User: The target is DNA polymerase III subunit epsilon-like, from Hippocampus.

Target sequence: MHDFAMVFFDLETTGLDTRGCHIIQLGAVCGNQTFNAYIVPQRPITQRAYEVNGFYVADDILYRRKKAKPTVTINRALTNFFRFLRSLERPVCLAAHNANSFHVRILTRLLWRFHYFWKFRRVVHFYLDTLQVSRKINPGGSHKLKDLVGKDYDAHNGLEDAKVLQGLWKRWALNDRDVQNFLFEW

Starting minibinder: SEEKKEEFLKEFDEFMIVQGKAIAELISQIKELAKLGPEGKEEINNKIENIESIIQFLKELIERKEKL

A model of the two together, with the target as the first chain:
């Protein structure tokens, strides 16, 4: 039995260095409820990040694959994300593919930097890394999200990645005891 | 245990210092936002909520120390 809401999220970032990059897009989903924010880049987007996620800045406007994206500040995005999580009215587990080494590491650093950590901690009790789950339940296969999903989708779009991850999680259909074994306290 | 008690007390002092600096920074940011008048009000309220969350955590930490 789960006493928490499972919220799947994905970050698109300015670079691959988890200690120095900033968030460009935060996408999240819980059931049919979604969250999506594009965030004013706090650092230049590296060529490597652009090649992966398609984001770039021209004339102070954020684009993804030639489409302009309206942005908010990091503070507005974090406040609105907190409100989204609180609106679920249950303790939250944040789940991401590669949460331990990437997504949660980056999110946690920025929550501390902008002084949101304790606000979030009152709502977010756990996190879970679906890459770790994949490696445990399918030890011989590919663990890339694209391969696990098995169909084309708009990869490296934060909201789309979160949605397909939720679908994969539902397909795995883990029982409550197995889920407990993958939770980390946040 | 004595080891965990000593480790907690060392971490307690570090947390108090770090969170005190965070509160000071939030207050400085609020003062700058106040110069904007009504346009700054929502952001000021959000930063006050962040301060309140820090203070609630510090109260809990102090209670834990008092039980040692």

Expert: Every structure and outcome here is a computed prediction, with no experiment to confirm it.

User: Does combining A22I, E49Q and I54V disrupt the binder's association with the target?

Expert: No, predicted association is about the same, and the starting design stays. The binder does sit differently. Its Ala22 lies against target His115, Glu49 pairs with target Lys119, and Ile54 grazes target Trp118. After mutation, Ile22 and Val54 meet target Trp186 instead, while Gln49 touches target Asn100 and hydrogen-bonds to Gln132.

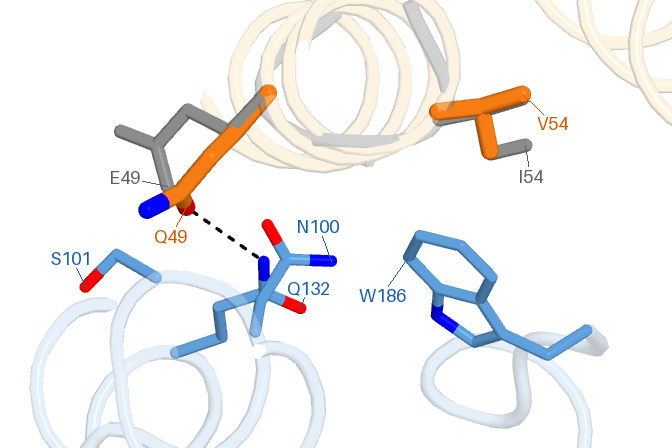
E49Q and I54V, with old side chains in gray, new ones in orange, and target Asn100, Gln132 and Trp186 in blue. Dashes in these pictures mark polar contacts in a single prediction; the description keeps to bonds found in a majority of the models.

User: Does the F15Y, A22S, I54F variant retain less affinity than the starting design?

Expert: Yes, it is predicted to retain far less. Originally, binder Phe15 and Ile54 lie by target Trp118, and Ala22 by target His115. The variant cannot be placed reliably, so crowding around the tryptophan is only a possible explanation.

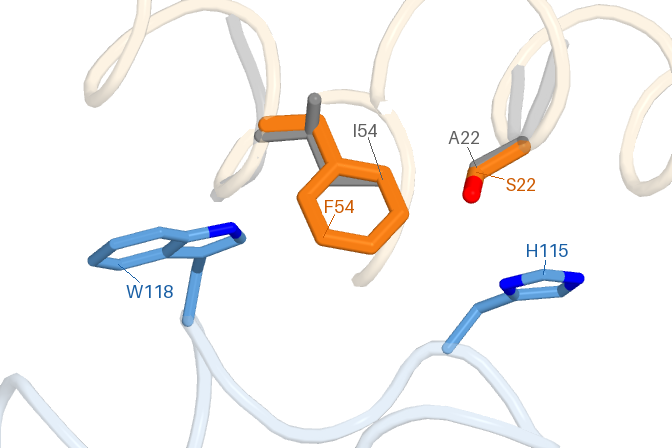
I54F and A22S with target His115 and Trp118.

User: How would you describe the impact of F15Y and N50Y on binding?

Expert: Strongly negative, the prediction suggests. Binder Asn50 rests on target Tyr116 and hydrogen-bonds to target Lys119 and the His115 backbone. A bulky tyrosine may not fit that polar niche, but no dependable arrangement emerges, and F15Y could share the blame.

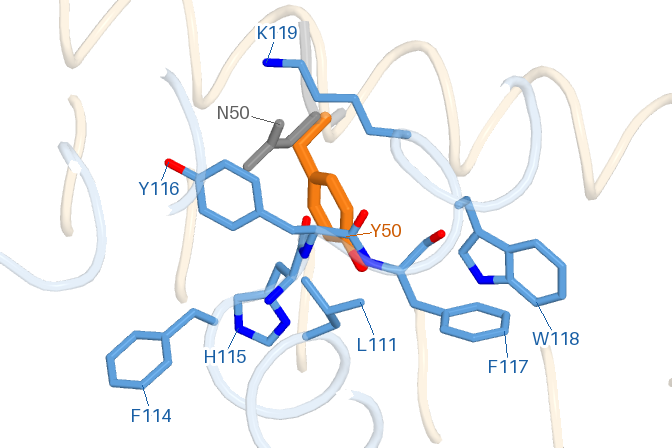
N50Y with target His115, Tyr116, Trp118 and Lys119.

User: Do F15H and S53A sacrifice binding strength?

Expert: No, predicted strength improves, making this the best design so far, and both mutations carry forward. Binder Ala53 keeps serine's packing against target Trp118 and Lys119, while His15 only brushes the tryptophan that Phe15 rested on. A methyl group may suit the indole ring and lysine's hydrocarbon stem better than a hydroxyl does, though neither mutation is tested alone.

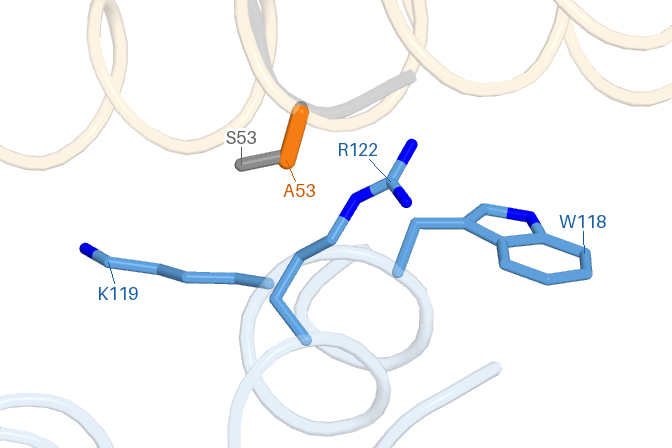
S53A with target Trp118, Lys119 and Arg122.

User: Do E42N and F57M disrupt association?

Expert: Yes, modelled association is weaker than in the best design so far, so neither is kept. Neutral Asn42 loses the salt bridges from binder Glu42 to target Arg76 and Arg83. Binder Met57 still lies against target Trp118, now joined by binder His15, but lacks phenylalanine's flat ring. Either loss could matter.

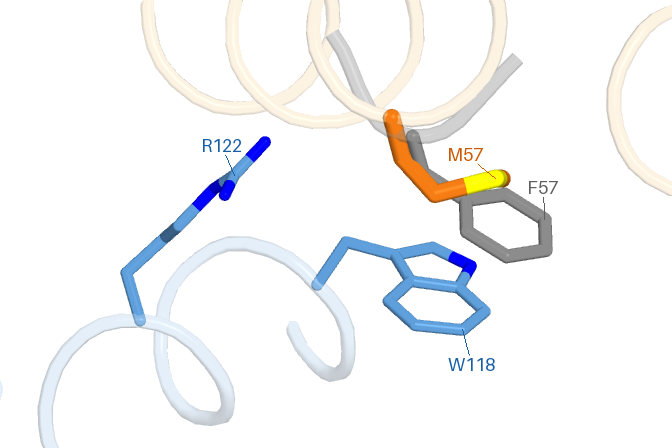
F57M with target Trp118 and Arg122.

User: Does the E42G, N50R variant retain less affinity than the best design so far?

Expert: Yes, far less is expected, and its placement is uncertain. Glycine removes the binder's acid facing target Arg76 and Arg83, while arginine puts a long, positive side chain where Asn50 hydrogen-bonds to target Lys119. Both plausibly make a poorer match for this basic surface.

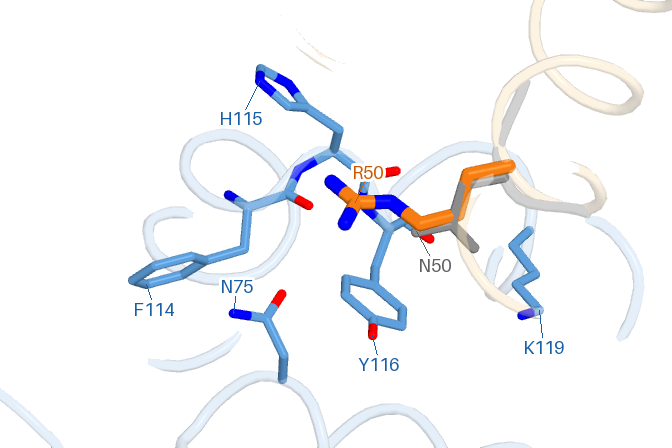
N50R with target His115, Tyr116 and Lys119.

User: What is the impact of E42A, E43Q and A53L on binding?

Expert: Negative, according to the prediction. The binder shifts: Ala42 lacks the bridges to the target arginines, and position 43 trades faint contact with target Asn75 and Tyr116 for faint contact with Glu185. Binder Leu53 leaves target Trp118 and Lys119 for Thr108, Arg109 and Trp112, perhaps because it is too large for alanine's spot.

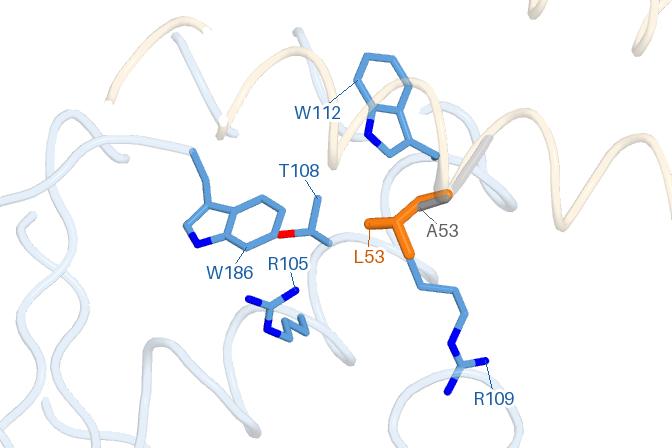
A53L with target Thr108, Arg109 and Trp112.

User: Do K4E and K47A sacrifice binding strength?

Expert: No, computed strength is essentially preserved, though the pair is not adopted. Binder position 4 has no lasting target contact with either charge. Binder Lys47 only skims target Asn75, so alanine appears to give up little.

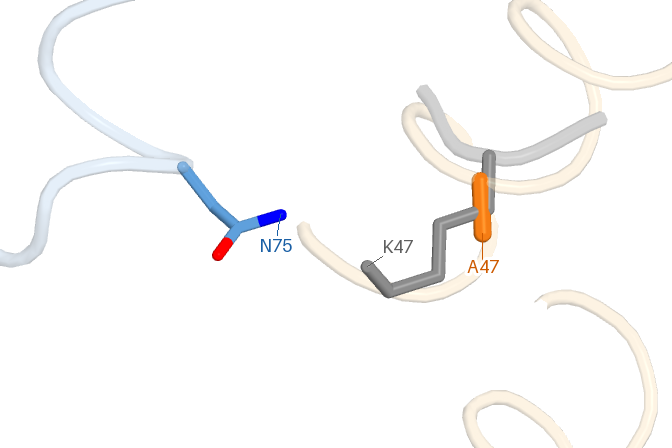
K47A with target Asn75.

User: Do E49L and F57H disrupt association?

Expert: Yes, predicted association is severely disrupted, with no trustworthy bound structure. Leucine cannot form the salt bridge from binder Glu49 to target Lys119, and histidine offers target Trp118 a smaller, more polar ring than binder Phe57 does. Their effects cannot be separated here.

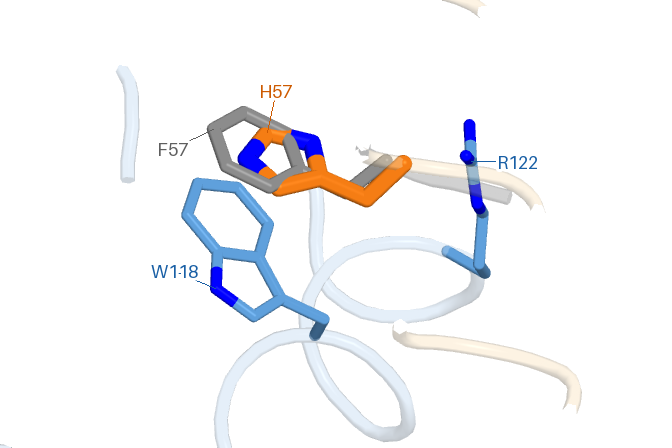
F57H with target Trp118 and Arg122.

User: Does the P38E, K47A variant retain less affinity than the best design so far?

Expert: No, it retains about the same predicted affinity and is not carried forward. Binder position 38 makes no stable target contact before or after, and Ala47 again drops the light touch on target Asn75. Binder Asn50 also loses its hydrogen bond to the target His115 backbone, suggesting that this bond is dispensable.

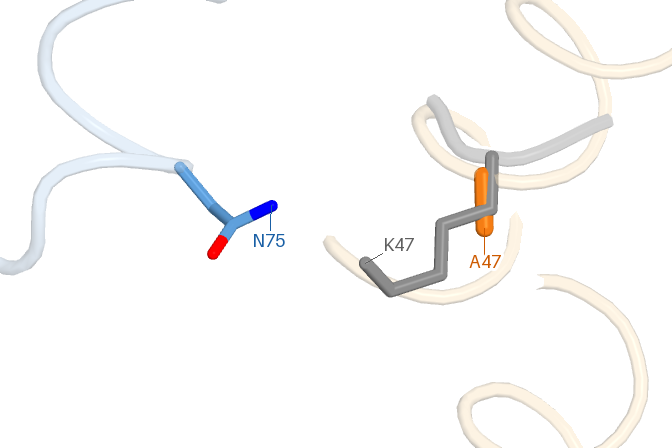
K47A beside target Asn75.

User: How would you describe the impact of E42L and E60K?

Expert: Very negative for predicted binding. In the best design so far, binder Glu42 pairs with target Arg76 and Arg83, and Glu60 with target Arg122. Removing one charge and reversing the other probably costs attraction and adds repulsion, although the variant's own contacts are unresolved.

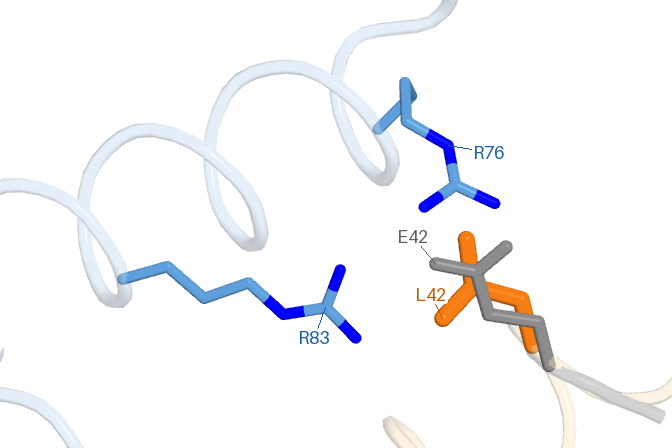
E42L with target Arg76 and Arg83.

User: Do L26F, Q56N and F57Y sacrifice binding strength?

Expert: Yes, a great deal of modelled strength is lost. Beforehand, binder Leu26 rests on target His115, Gln56 on target Arg122, and Phe57 on target Trp118. Enlarging the first, shortening the second and adding a hydroxyl to the third may spoil the fit, but there is no reliable structure to show how.

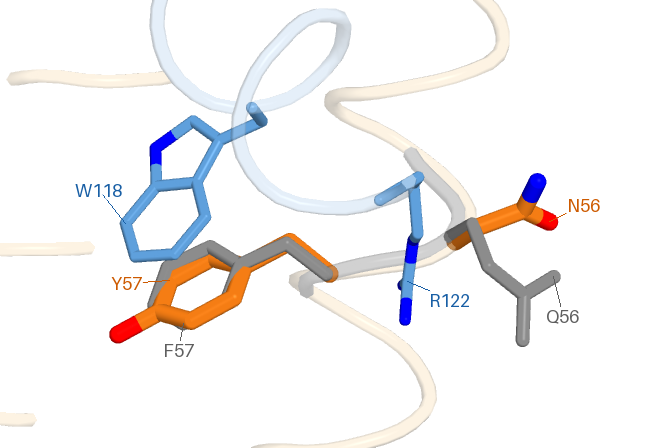
F57Y and Q56N with target Trp118 and Arg122.

User: Do E42Q, K47V and A53V disrupt association?

Expert: Yes, computed association falls sharply, and the binder finds no convincing position. Glutamine keeps the size of binder Glu42 without its charge for the target arginines. Branched Val53 may crowd target Trp118 and Lys119 where alanine fits. Losing binder Lys47 seems less important, since alanine is tolerated there, though valine could behave differently.

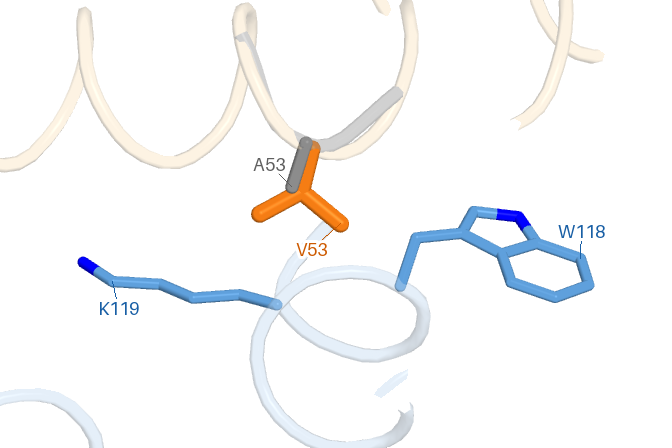
A53V with target Trp118 and Lys119.

User: Does the A22G, E25Y, E60P variant retain less affinity than the best design so far?

Expert: Yes, much less is predicted. Binder Ala22 and Glu25 normally meet target His115, with Glu25 also bridging to target Arg113. In the repositioned variant, Gly22 hardly reaches the target, Tyr25 lies against target Trp112, Phe117 and Trp118, and Pro60 loses the bridge to target Arg122. Glycine and proline also tend to destabilize helices, which may outweigh the tyrosine's new contacts.

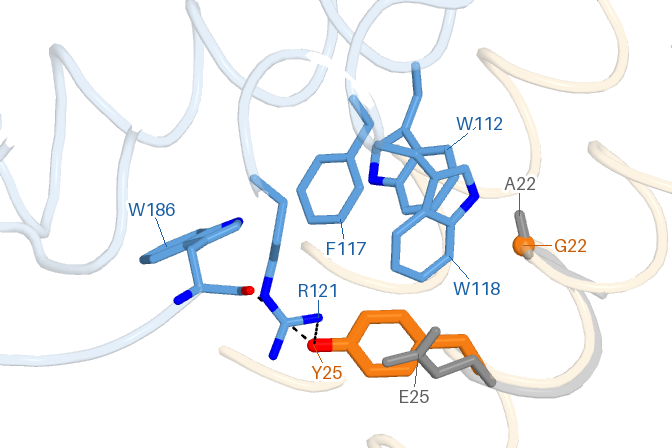
E25Y and A22G with target Trp112, Phe117, Trp118 and Arg121.

User: What impact do E42D and E60D have on binding?

Expert: Negligible, going by the prediction, so the best design so far stands. Binder Asp42 keeps the salt bridges to target Arg76 and Arg83, suggesting that charge matters more than length there. Binder Asp60 and Gln56 both lose contact with target Arg122 at little apparent cost.

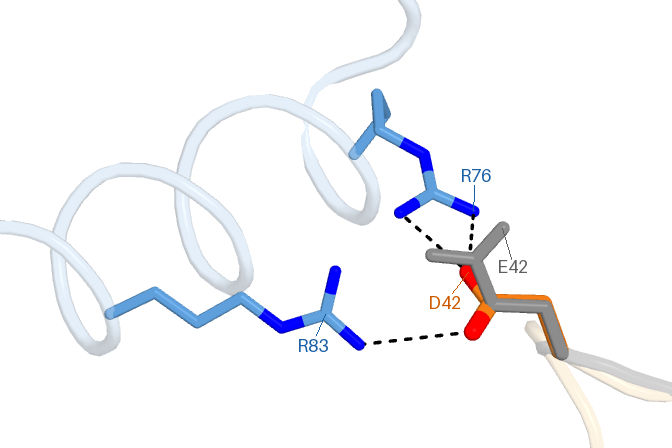
E42D with target Arg76 and Arg83.

User: Do Q19I, A53M and F57K sacrifice binding strength?

Expert: Yes, predicted strength drops steeply, leaving no credible placement. Binder Gln19 lightly touches target Trp118, while Ala53 and Phe57 sit against it. A long methionine in place of alanine and a positive lysine in place of the ring could both disturb this patch. The part played by Ile19 is unknown.

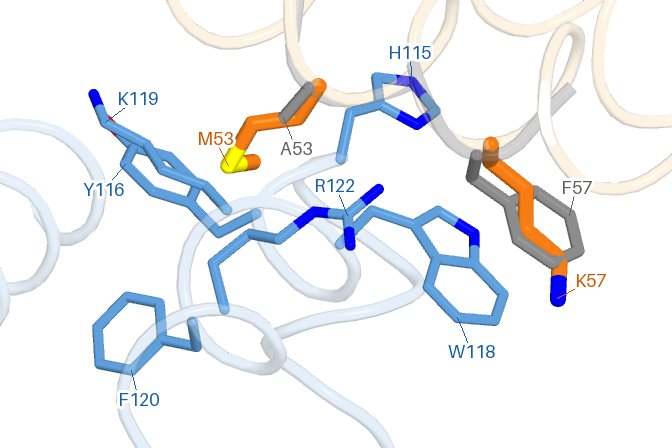
A53M and F57K with target Trp118, Lys119 and Arg122.

User: Do E25D and N46E disrupt association?

Expert: No, modelled association is largely unaffected, and the variant is set aside. Binder Asp25 keeps its hold on target His115 but loses the bridge to Arg113. Binder Glu46 still touches target Thr79 and replaces asparagine's hydrogen bond to Arg83 with salt bridges to target Arg76 and Arg83. The gain and loss may cancel, or both may be small.

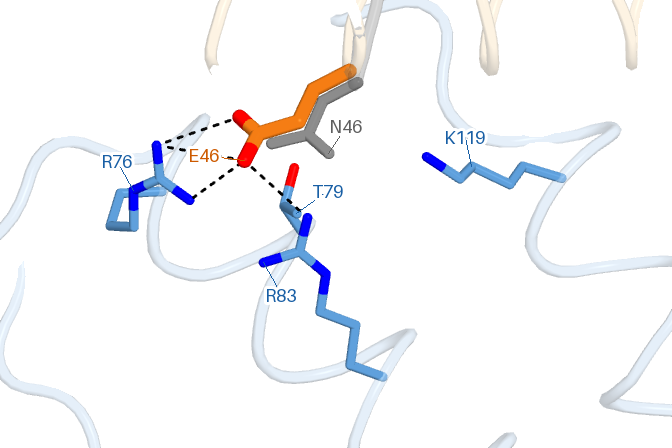
N46E with target Arg76, Thr79 and Arg83.

User: Does the Q19M, E25D, K47A variant retain less affinity than the best design so far?

Expert: No, it is predicted to hold more, and all three mutations are kept. Binder Met19 settles against target Trp118, which glutamine only grazed. Binder Val18 and Ala22 also gain packing there, and Val18 reaches target Trp112. Binder Asp25 holds target His115 without the Arg113 bridge, and Ala47 leaves target Asn75. Binder Asn50 loses its bond to the target backbone, and Gln56 its contact with target Arg122.

Better nonpolar cover of the tryptophan is a plausible cause, since E25D and K47A each appear in neutral variants, but no variant isolates Q19M.

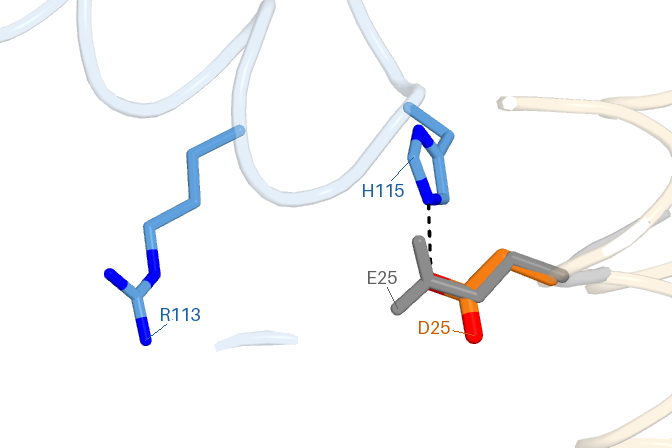
E25D with target Arg113 and His115.

User: Which design is best overall?

Expert: The one carrying F15H, Q19M, E25D, K47A and S53A. Its interface is confidently modelled, and its predicted binding is far better than the starting design's.

Final sequence: SEEKKEEFLKEFDEHMIVMGKAIADLISQIKELAKLGPEGKEEINNAIENIEAIIQFLKELIERKEKL

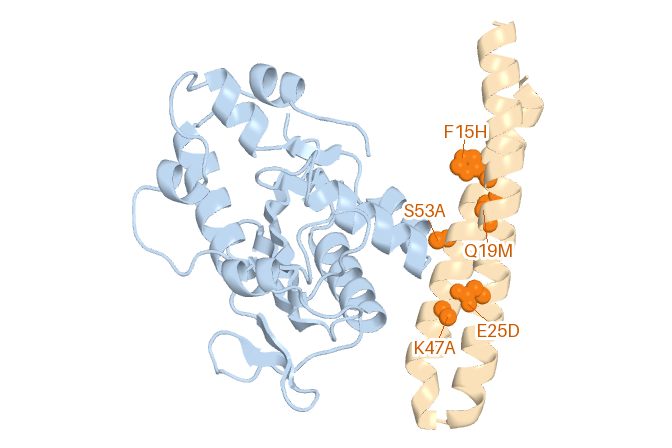
The whole final complex, with the target in pale blue, the binder in pale orange, and side chains that differ from the start as orange spheres.

User: What does this target want from a binder?

Expert: The predictions favor nonpolar packing around target Trp118, supplied by binder Val18, Met19 and Ala22 on the first helix and Ala53, Ile54 and Phe57 on the second. Beside it, target His115 takes binder Leu26 and either acid at position 25, while binder Asn50 fits against target Tyr116 and Lys119.

They also favor acids facing the target's basic residues: glutamate or aspartate at binder position 42 for target Arg76 and Arg83, and Glu49 for target Lys119. Binder Glu43 and Glu60 add further salt bridges, though the latter can apparently be shortened, and position 46 accepts asparagine or glutamate.

The predictions argue against removing the charge at binder position 42, enlarging 50 or 53, replacing Phe57, or putting lysine or proline at 60. Because every variant combines mutations, each of these preferences remains an inference.